A lone aspartate sits at the edge of a largely nonpolar helical patch on the target, a plasmid stabilization protein from unclassified Planctomycetota. The binder was a nanobody, numbered here sequentially along its chain. All structures and outcomes below were model predictions, and none was checked by experiment.

Target: MTFYKIVIKPGAERDLKGIDMAVLPRIAGAIDGLASNPRSTNTQKIKGSAEDYRLRVGSYRILYKIYEKEKVVDVFAIKHRREAYR

Starting nanobody: QVQLVESGGGLVQPRGSLRLSCAASGFPYSINNISWYRQAPGKEREMVSTILESIKFTNYSDSVKGRFTISRDNAKNTVYLHMNSLKPEDTAVYYCNADDGGDGPWGQGTQVTVSS

That aspartate was the target's D32. At the start, the binder's CDR2 loop covered the neighboring patch: L52 lay against target L24 and A28, I55 against I8, L16, A28 and I31, and F57 against L16, K17 and L24. Binder T50 and N59 touched target M21, while framework residue M47 met M21, A22 and P25.

## Round 1: S54H, D100Y

The S54H, D100Y variant was predicted to bind worse than the start. Binder S54 in CDR2 had grazed target A28 and D32, and D100 in CDR3 had grazed P25 and R26. Both replacements added bulky rings, but without a reliable pose neither could be singled out.

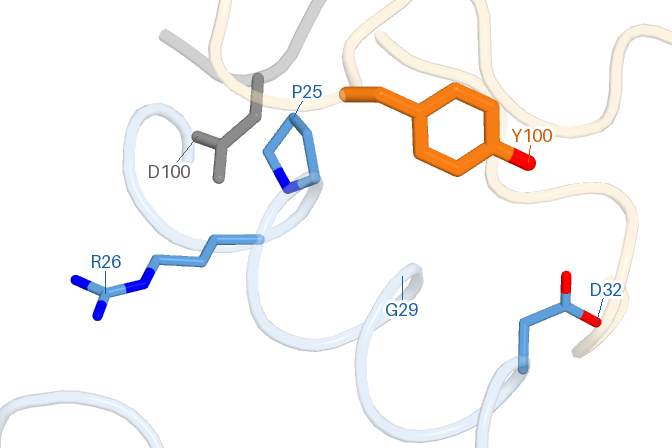
D100Y laid onto the earlier pose near target P25, R26, G29 and D32, with the old side chain gray, the new orange and the target blue. Throughout, dashed lines are the polar contacts of just the one model drawn; the description keeps to bonds found in a majority of the models.

## Round 2: L52E, S54N, F57M

Against the starting design, L52E, S54N and F57M together were computed to be strongly negative for binding. The variant could not be placed confidently. Putting a charged glutamate where leucine had covered target L24 and A28 was a plausible cause, though it was never tested alone.

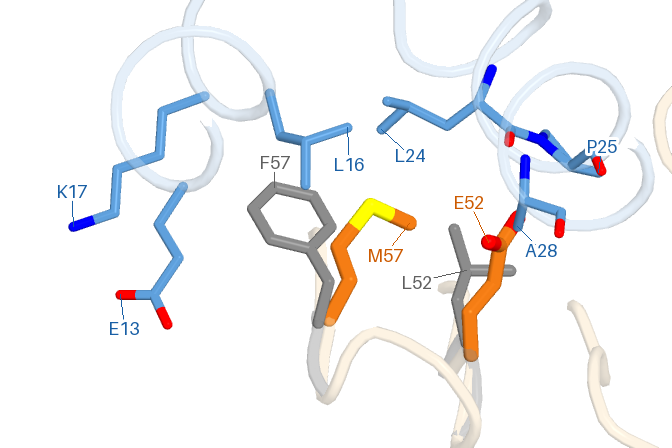
F57M and L52E laid onto the earlier pose near target L16, K17, L24 and A28.

## Round 3: S35M, S54T, D99K

With S35M, S54T and D99K, the modelled interaction benefited, and this variant became the current lead. In CDR1, the longer M35 packed against target P25, which serine had only brushed. Binder T54 settled against A28, I31 and D32, hydrogen-bonding to the aspartate. Position 99 made no lasting contact before or after.

Elsewhere, binder N32 gained a hydrogen bond to target D32, L52 reached P25, and I55 traded I8 and I31 for L24. Fuller packing and new polar partners probably helped, but the credit belonged to the set.

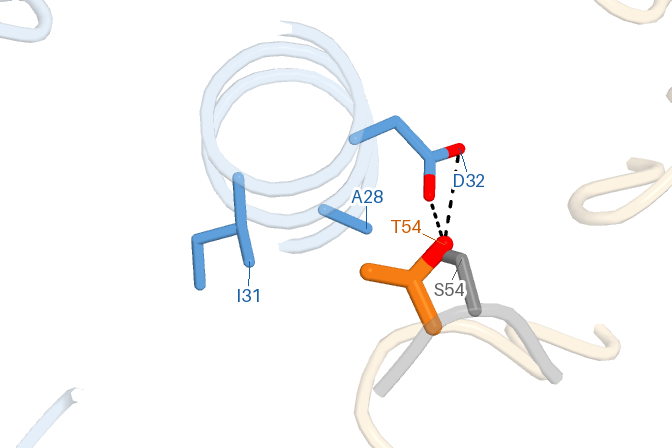
S54T beside target A28, I31 and D32.

## Round 4: N32Y

The prediction was that N32Y weakened binding. The binder's asparagine had hydrogen-bonded to target D32, whereas tyrosine found no stable contact. Binder F57 picked up target M21, but M47 lost M21, A22 and P25, suggesting that the whole nanobody had shifted.

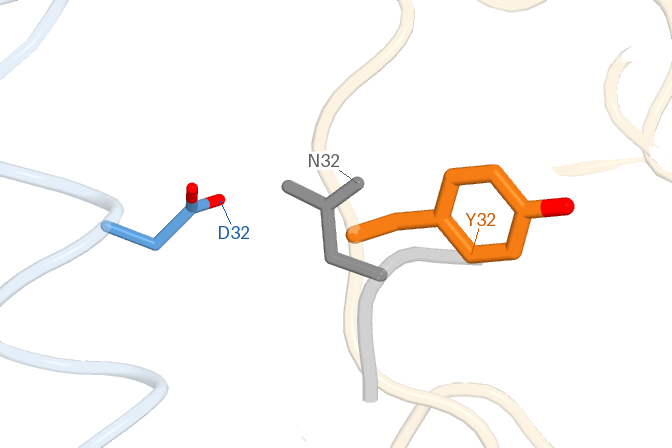
N32Y near target D32.

## Round 5: P28T, E53D

When P28T in CDR1 and E53D in CDR2 were introduced, the computed verdict was improvement, and both joined the current lead. Neither position touched the target consistently, before or after, so the contacts did not explain the gain.

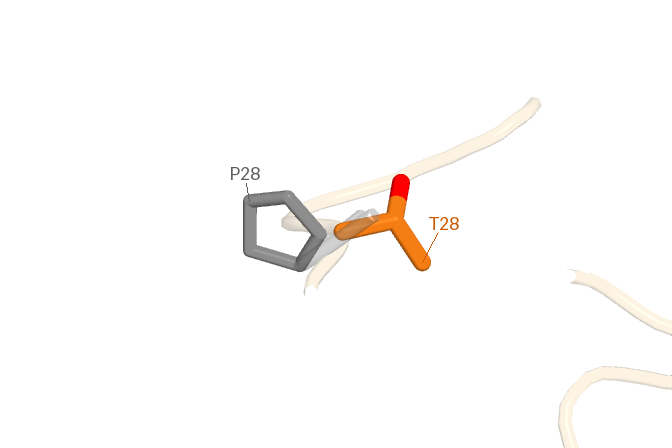
P28T, with no target residue close enough to draw.

## Round 6: T54V, F57Y

For T54V with F57Y, the predicted effect was severely detrimental. Binder V54 kept target A28 and D32 but exchanged I31 for I6. Y57 held only L24, giving up L16 and K17. Although binder N33 gained a hydrogen bond to the backbone of target A28, M47 again lost its hold. Moving one hydroxyl out and another in seemed to have unsettled the fit.

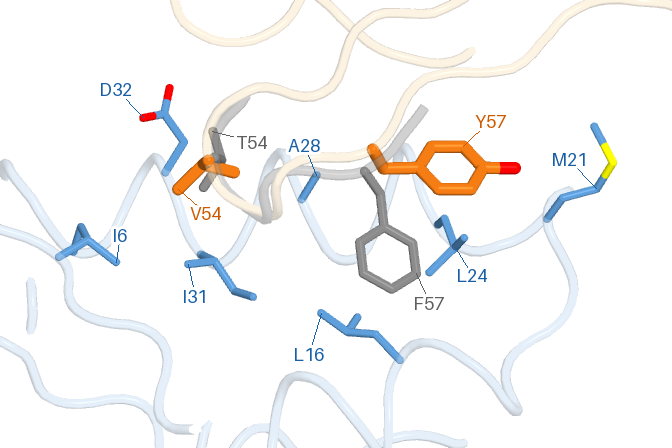
T54V and F57Y among target I6, L16, L24, A28, I31 and D32.

## Round 7: I55Y

Compared with the current lead, I55Y was computed to be far worse for binding. The CDR2 isoleucine had nestled among target L16, L24 and A28, and the variant had no trustworthy pose. Tyrosine was probably too large or too polar for that nonpolar spot.

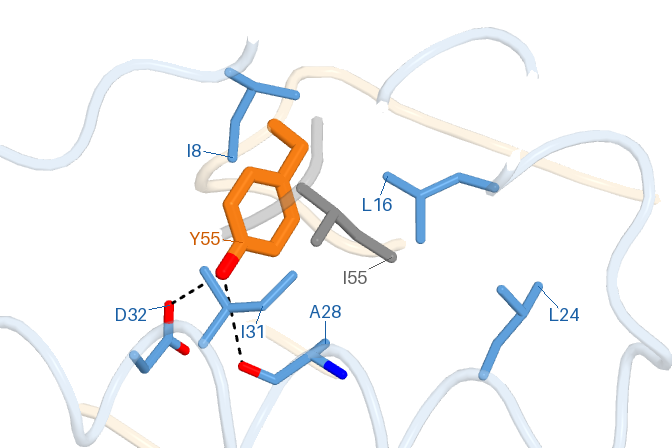
I55Y near target L16, L24, A28 and I31.

## Round 8: N32E, L52I

Under N32E and L52I, the modelled interaction suffered badly, and no dependable pose emerged. Glutamate replaced a hydrogen-bond donor with a negative charge beside target D32, inviting repulsion. Isoleucine, which branches nearer the backbone than leucine, may also have fitted poorly against target L24, P25 and A28.

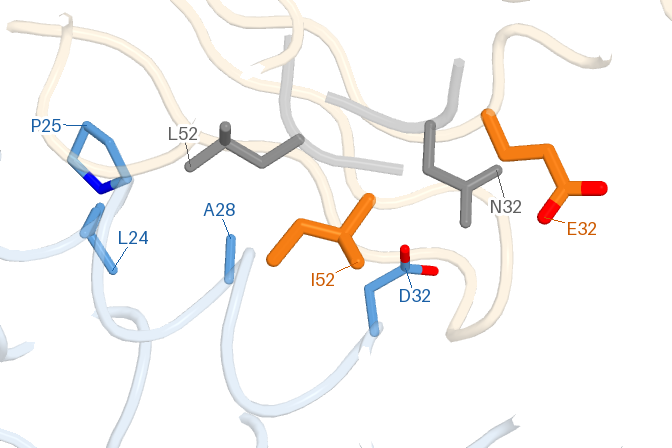
L52I and N32E near target L24, P25, A28 and D32.

## Round 9: N33E, F57Y

N33E with F57Y was expected to weaken binding sharply. Binder N33 in CDR1 had lightly touched target A28, G29 and D32, so this edit also brought an acid near the aspartate. With the pose uncertain, its effect could not be separated from that of tyrosine replacing F57 beside target L16 and L24.

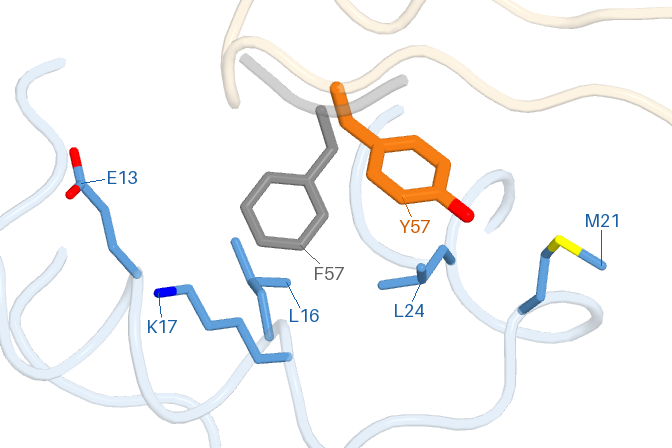
F57Y near target L16, K17, M21 and L24.

## Round 10: T54V

With T54V alone, the predicted result was a large impairment, so the loss in round 6 need not have come from F57Y. Valine kept target A28, I31 and D32 and added I6, while binder M47 lost A22. Valine resembles threonine in shape but has a methyl in place of the hydroxyl, which suggested that a polar group mattered beside D32.

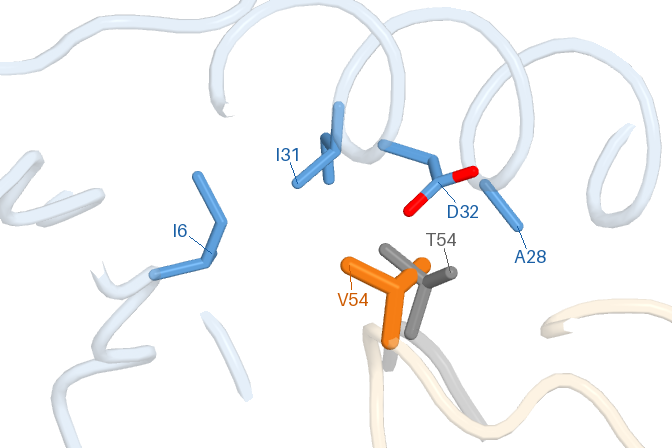
T54V beside target I6, A28, I31 and D32.

## Round 11: T54K

The T54K variant was modelled as much weaker and could not be positioned with confidence. Lysine might seem a natural partner for target D32, but threonine had also fitted against A28 and I31. A long, charged chain probably did not suit that space.

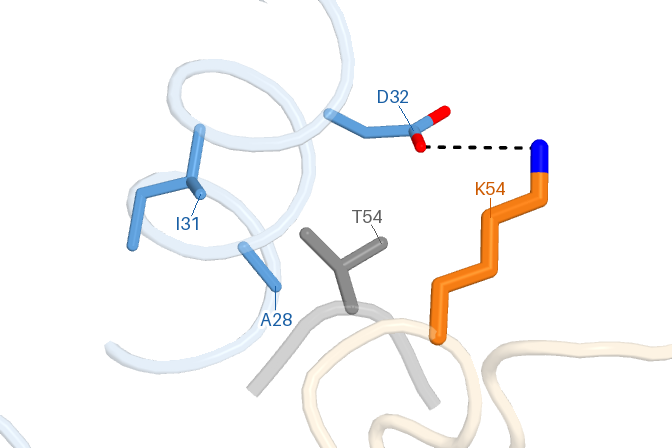
T54K near target A28, I31 and D32.

## Round 12: N33S, D100S, G104N

Relative to the current lead, N33S, D100S and G104N were computed to be strongly unfavorable, leaving no credible pose. The serines shortened side chains near target D32 and R26 respectively, and D100S removed a charge that could complement the arginine. G104 in CDR3 had made no regular contact. Any of the three might have contributed.

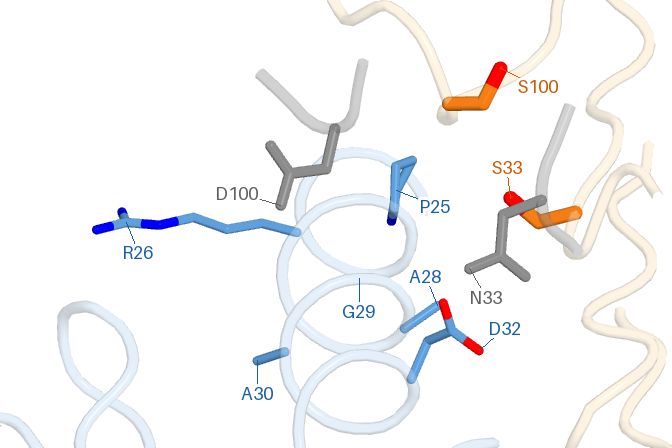
N33S and D100S near target R26, A28, G29 and D32.

## Round 13: N32Y, D100E

With N32Y and D100E, the predicted interaction suffered greatly. Binder E100 kept target R26 and reached P25, but Y32 again failed to engage target D32. Binder M47 also lost A22, and I55 lost L24. Since N32Y had hurt on its own, this said little about the glutamate.

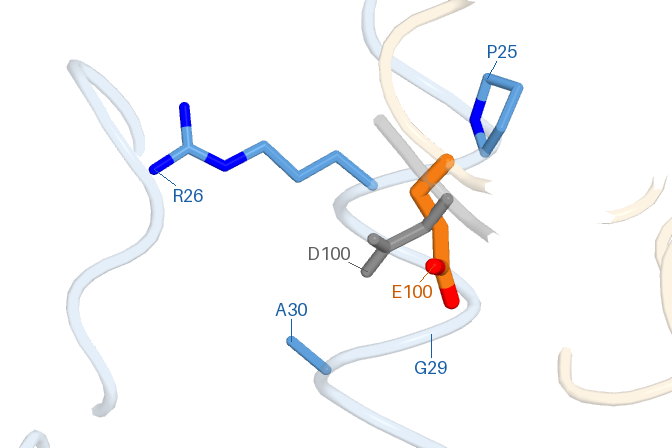
D100E beside target P25, R26, G29 and A30.

## Round 14: N33I, D100N

The expectation for N33I with D100N was much weaker binding, and the pose was unresolved. One edit placed a nonpolar group near target D32, and the other removed the negative charge beside target R26. All the variants that replaced N33 fared poorly, though each carried other edits.

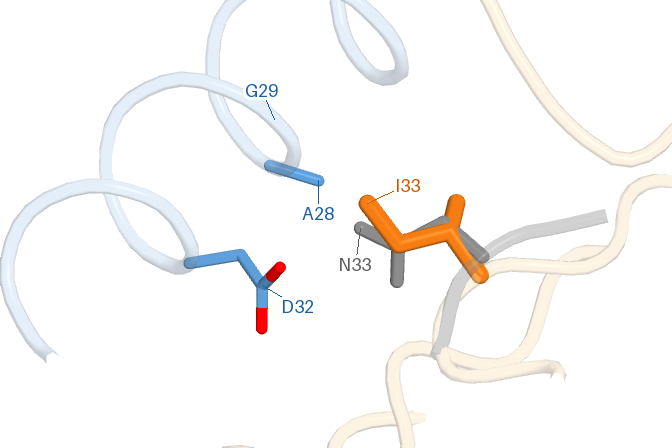
N33I near target A28, G29 and D32.

## Round 15: F57M

When F57M was introduced alone, the computed verdict was a large improvement, and it entered the current lead. Methionine kept target L16 and L24 and let go of K17. Its flexible chain may have fitted the leucines better than a rigid ring, despite touching less. In hindsight, the loss in round 2 probably came from L52E, S54N or both.

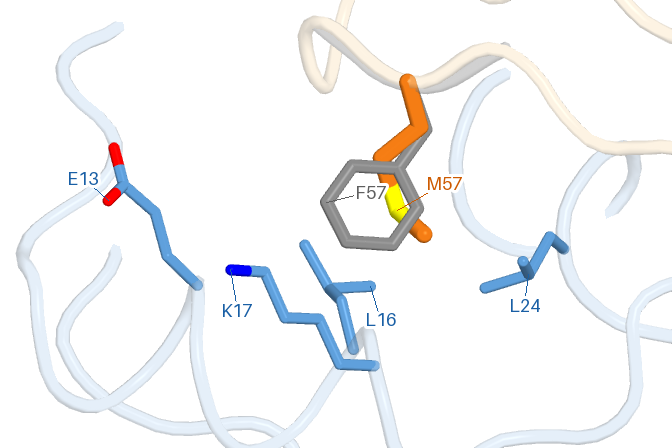
F57M near target E13, L16, K17 and L24.

## Round 16: D100W, D103Q

The D100W, D103Q pair was predicted to be roughly inconsequential and was not kept. Tryptophan retained target R26 and added P25, while CDR3 position 103 stayed out of steady contact. A negative charge at binder position 100 therefore seemed dispensable, perhaps because the ring's packing made up for it.

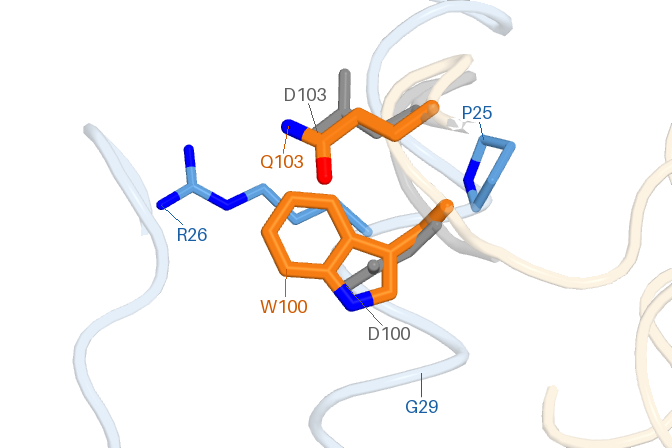
D100W and D103Q, with target P25, R26 and G29.

## Round 17: T54V, I55G

Against the current lead, T54V with I55G was computed to be strongly negative. Binder V54 touched target I8, A28 and I31 but lost D32 and its hydrogen bond. Glycine, having no side chain, gave up L16, L24 and A28. Binder N32 also lost its bond to D32, so both polar and nonpolar contacts had eroded.

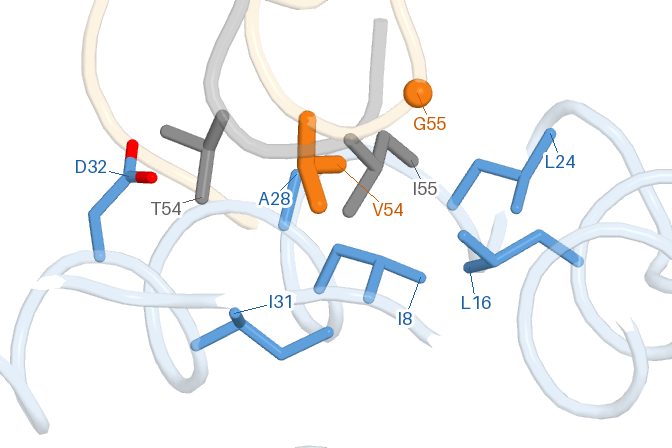
T54V and I55G near target I8, L16, L24, A28, I31 and D32.

## What the target wants

The best design came from round 15 and carried P28T, S35M, E53D, S54T, F57M and D99K. It was predicted to bind far better than the start, with a confidently modelled interface.

Final nanobody: QVQLVESGGGLVQPRGSLRLSCAASGFTYSINNIMWYRQAPGKEREMVSTILDTIKMTNYSDSVKGRFTISRDNAKNTVYLHMNSLKPEDTAVYYCNAKDGGDGPWGQGTQVTVSS

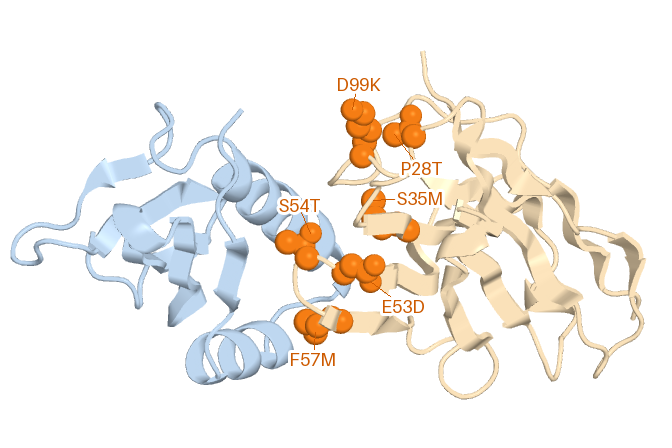
The final complex, with the target pale blue, the binder pale orange and the changed side chains as orange spheres.

The predictions favored compact, neutral, polar side chains around target D32, where binder N32, N33 and T54 all made hydrogen bonds in the final design. Across the nonpolar patch, they favored aliphatic or methionine side chains: L52, I55 and M57 over target L16, L24 and A28, and M35 and M47 against P25. Binder N59 met target M21 and D100 met R26, with position 100 appearing more tolerant.

The clearest things to avoid were tyrosine at binder positions 32 and 55, and valine or lysine at 54. Acids near target D32 or on the nonpolar patch also looked unfavorable, though they were only tried alongside other edits.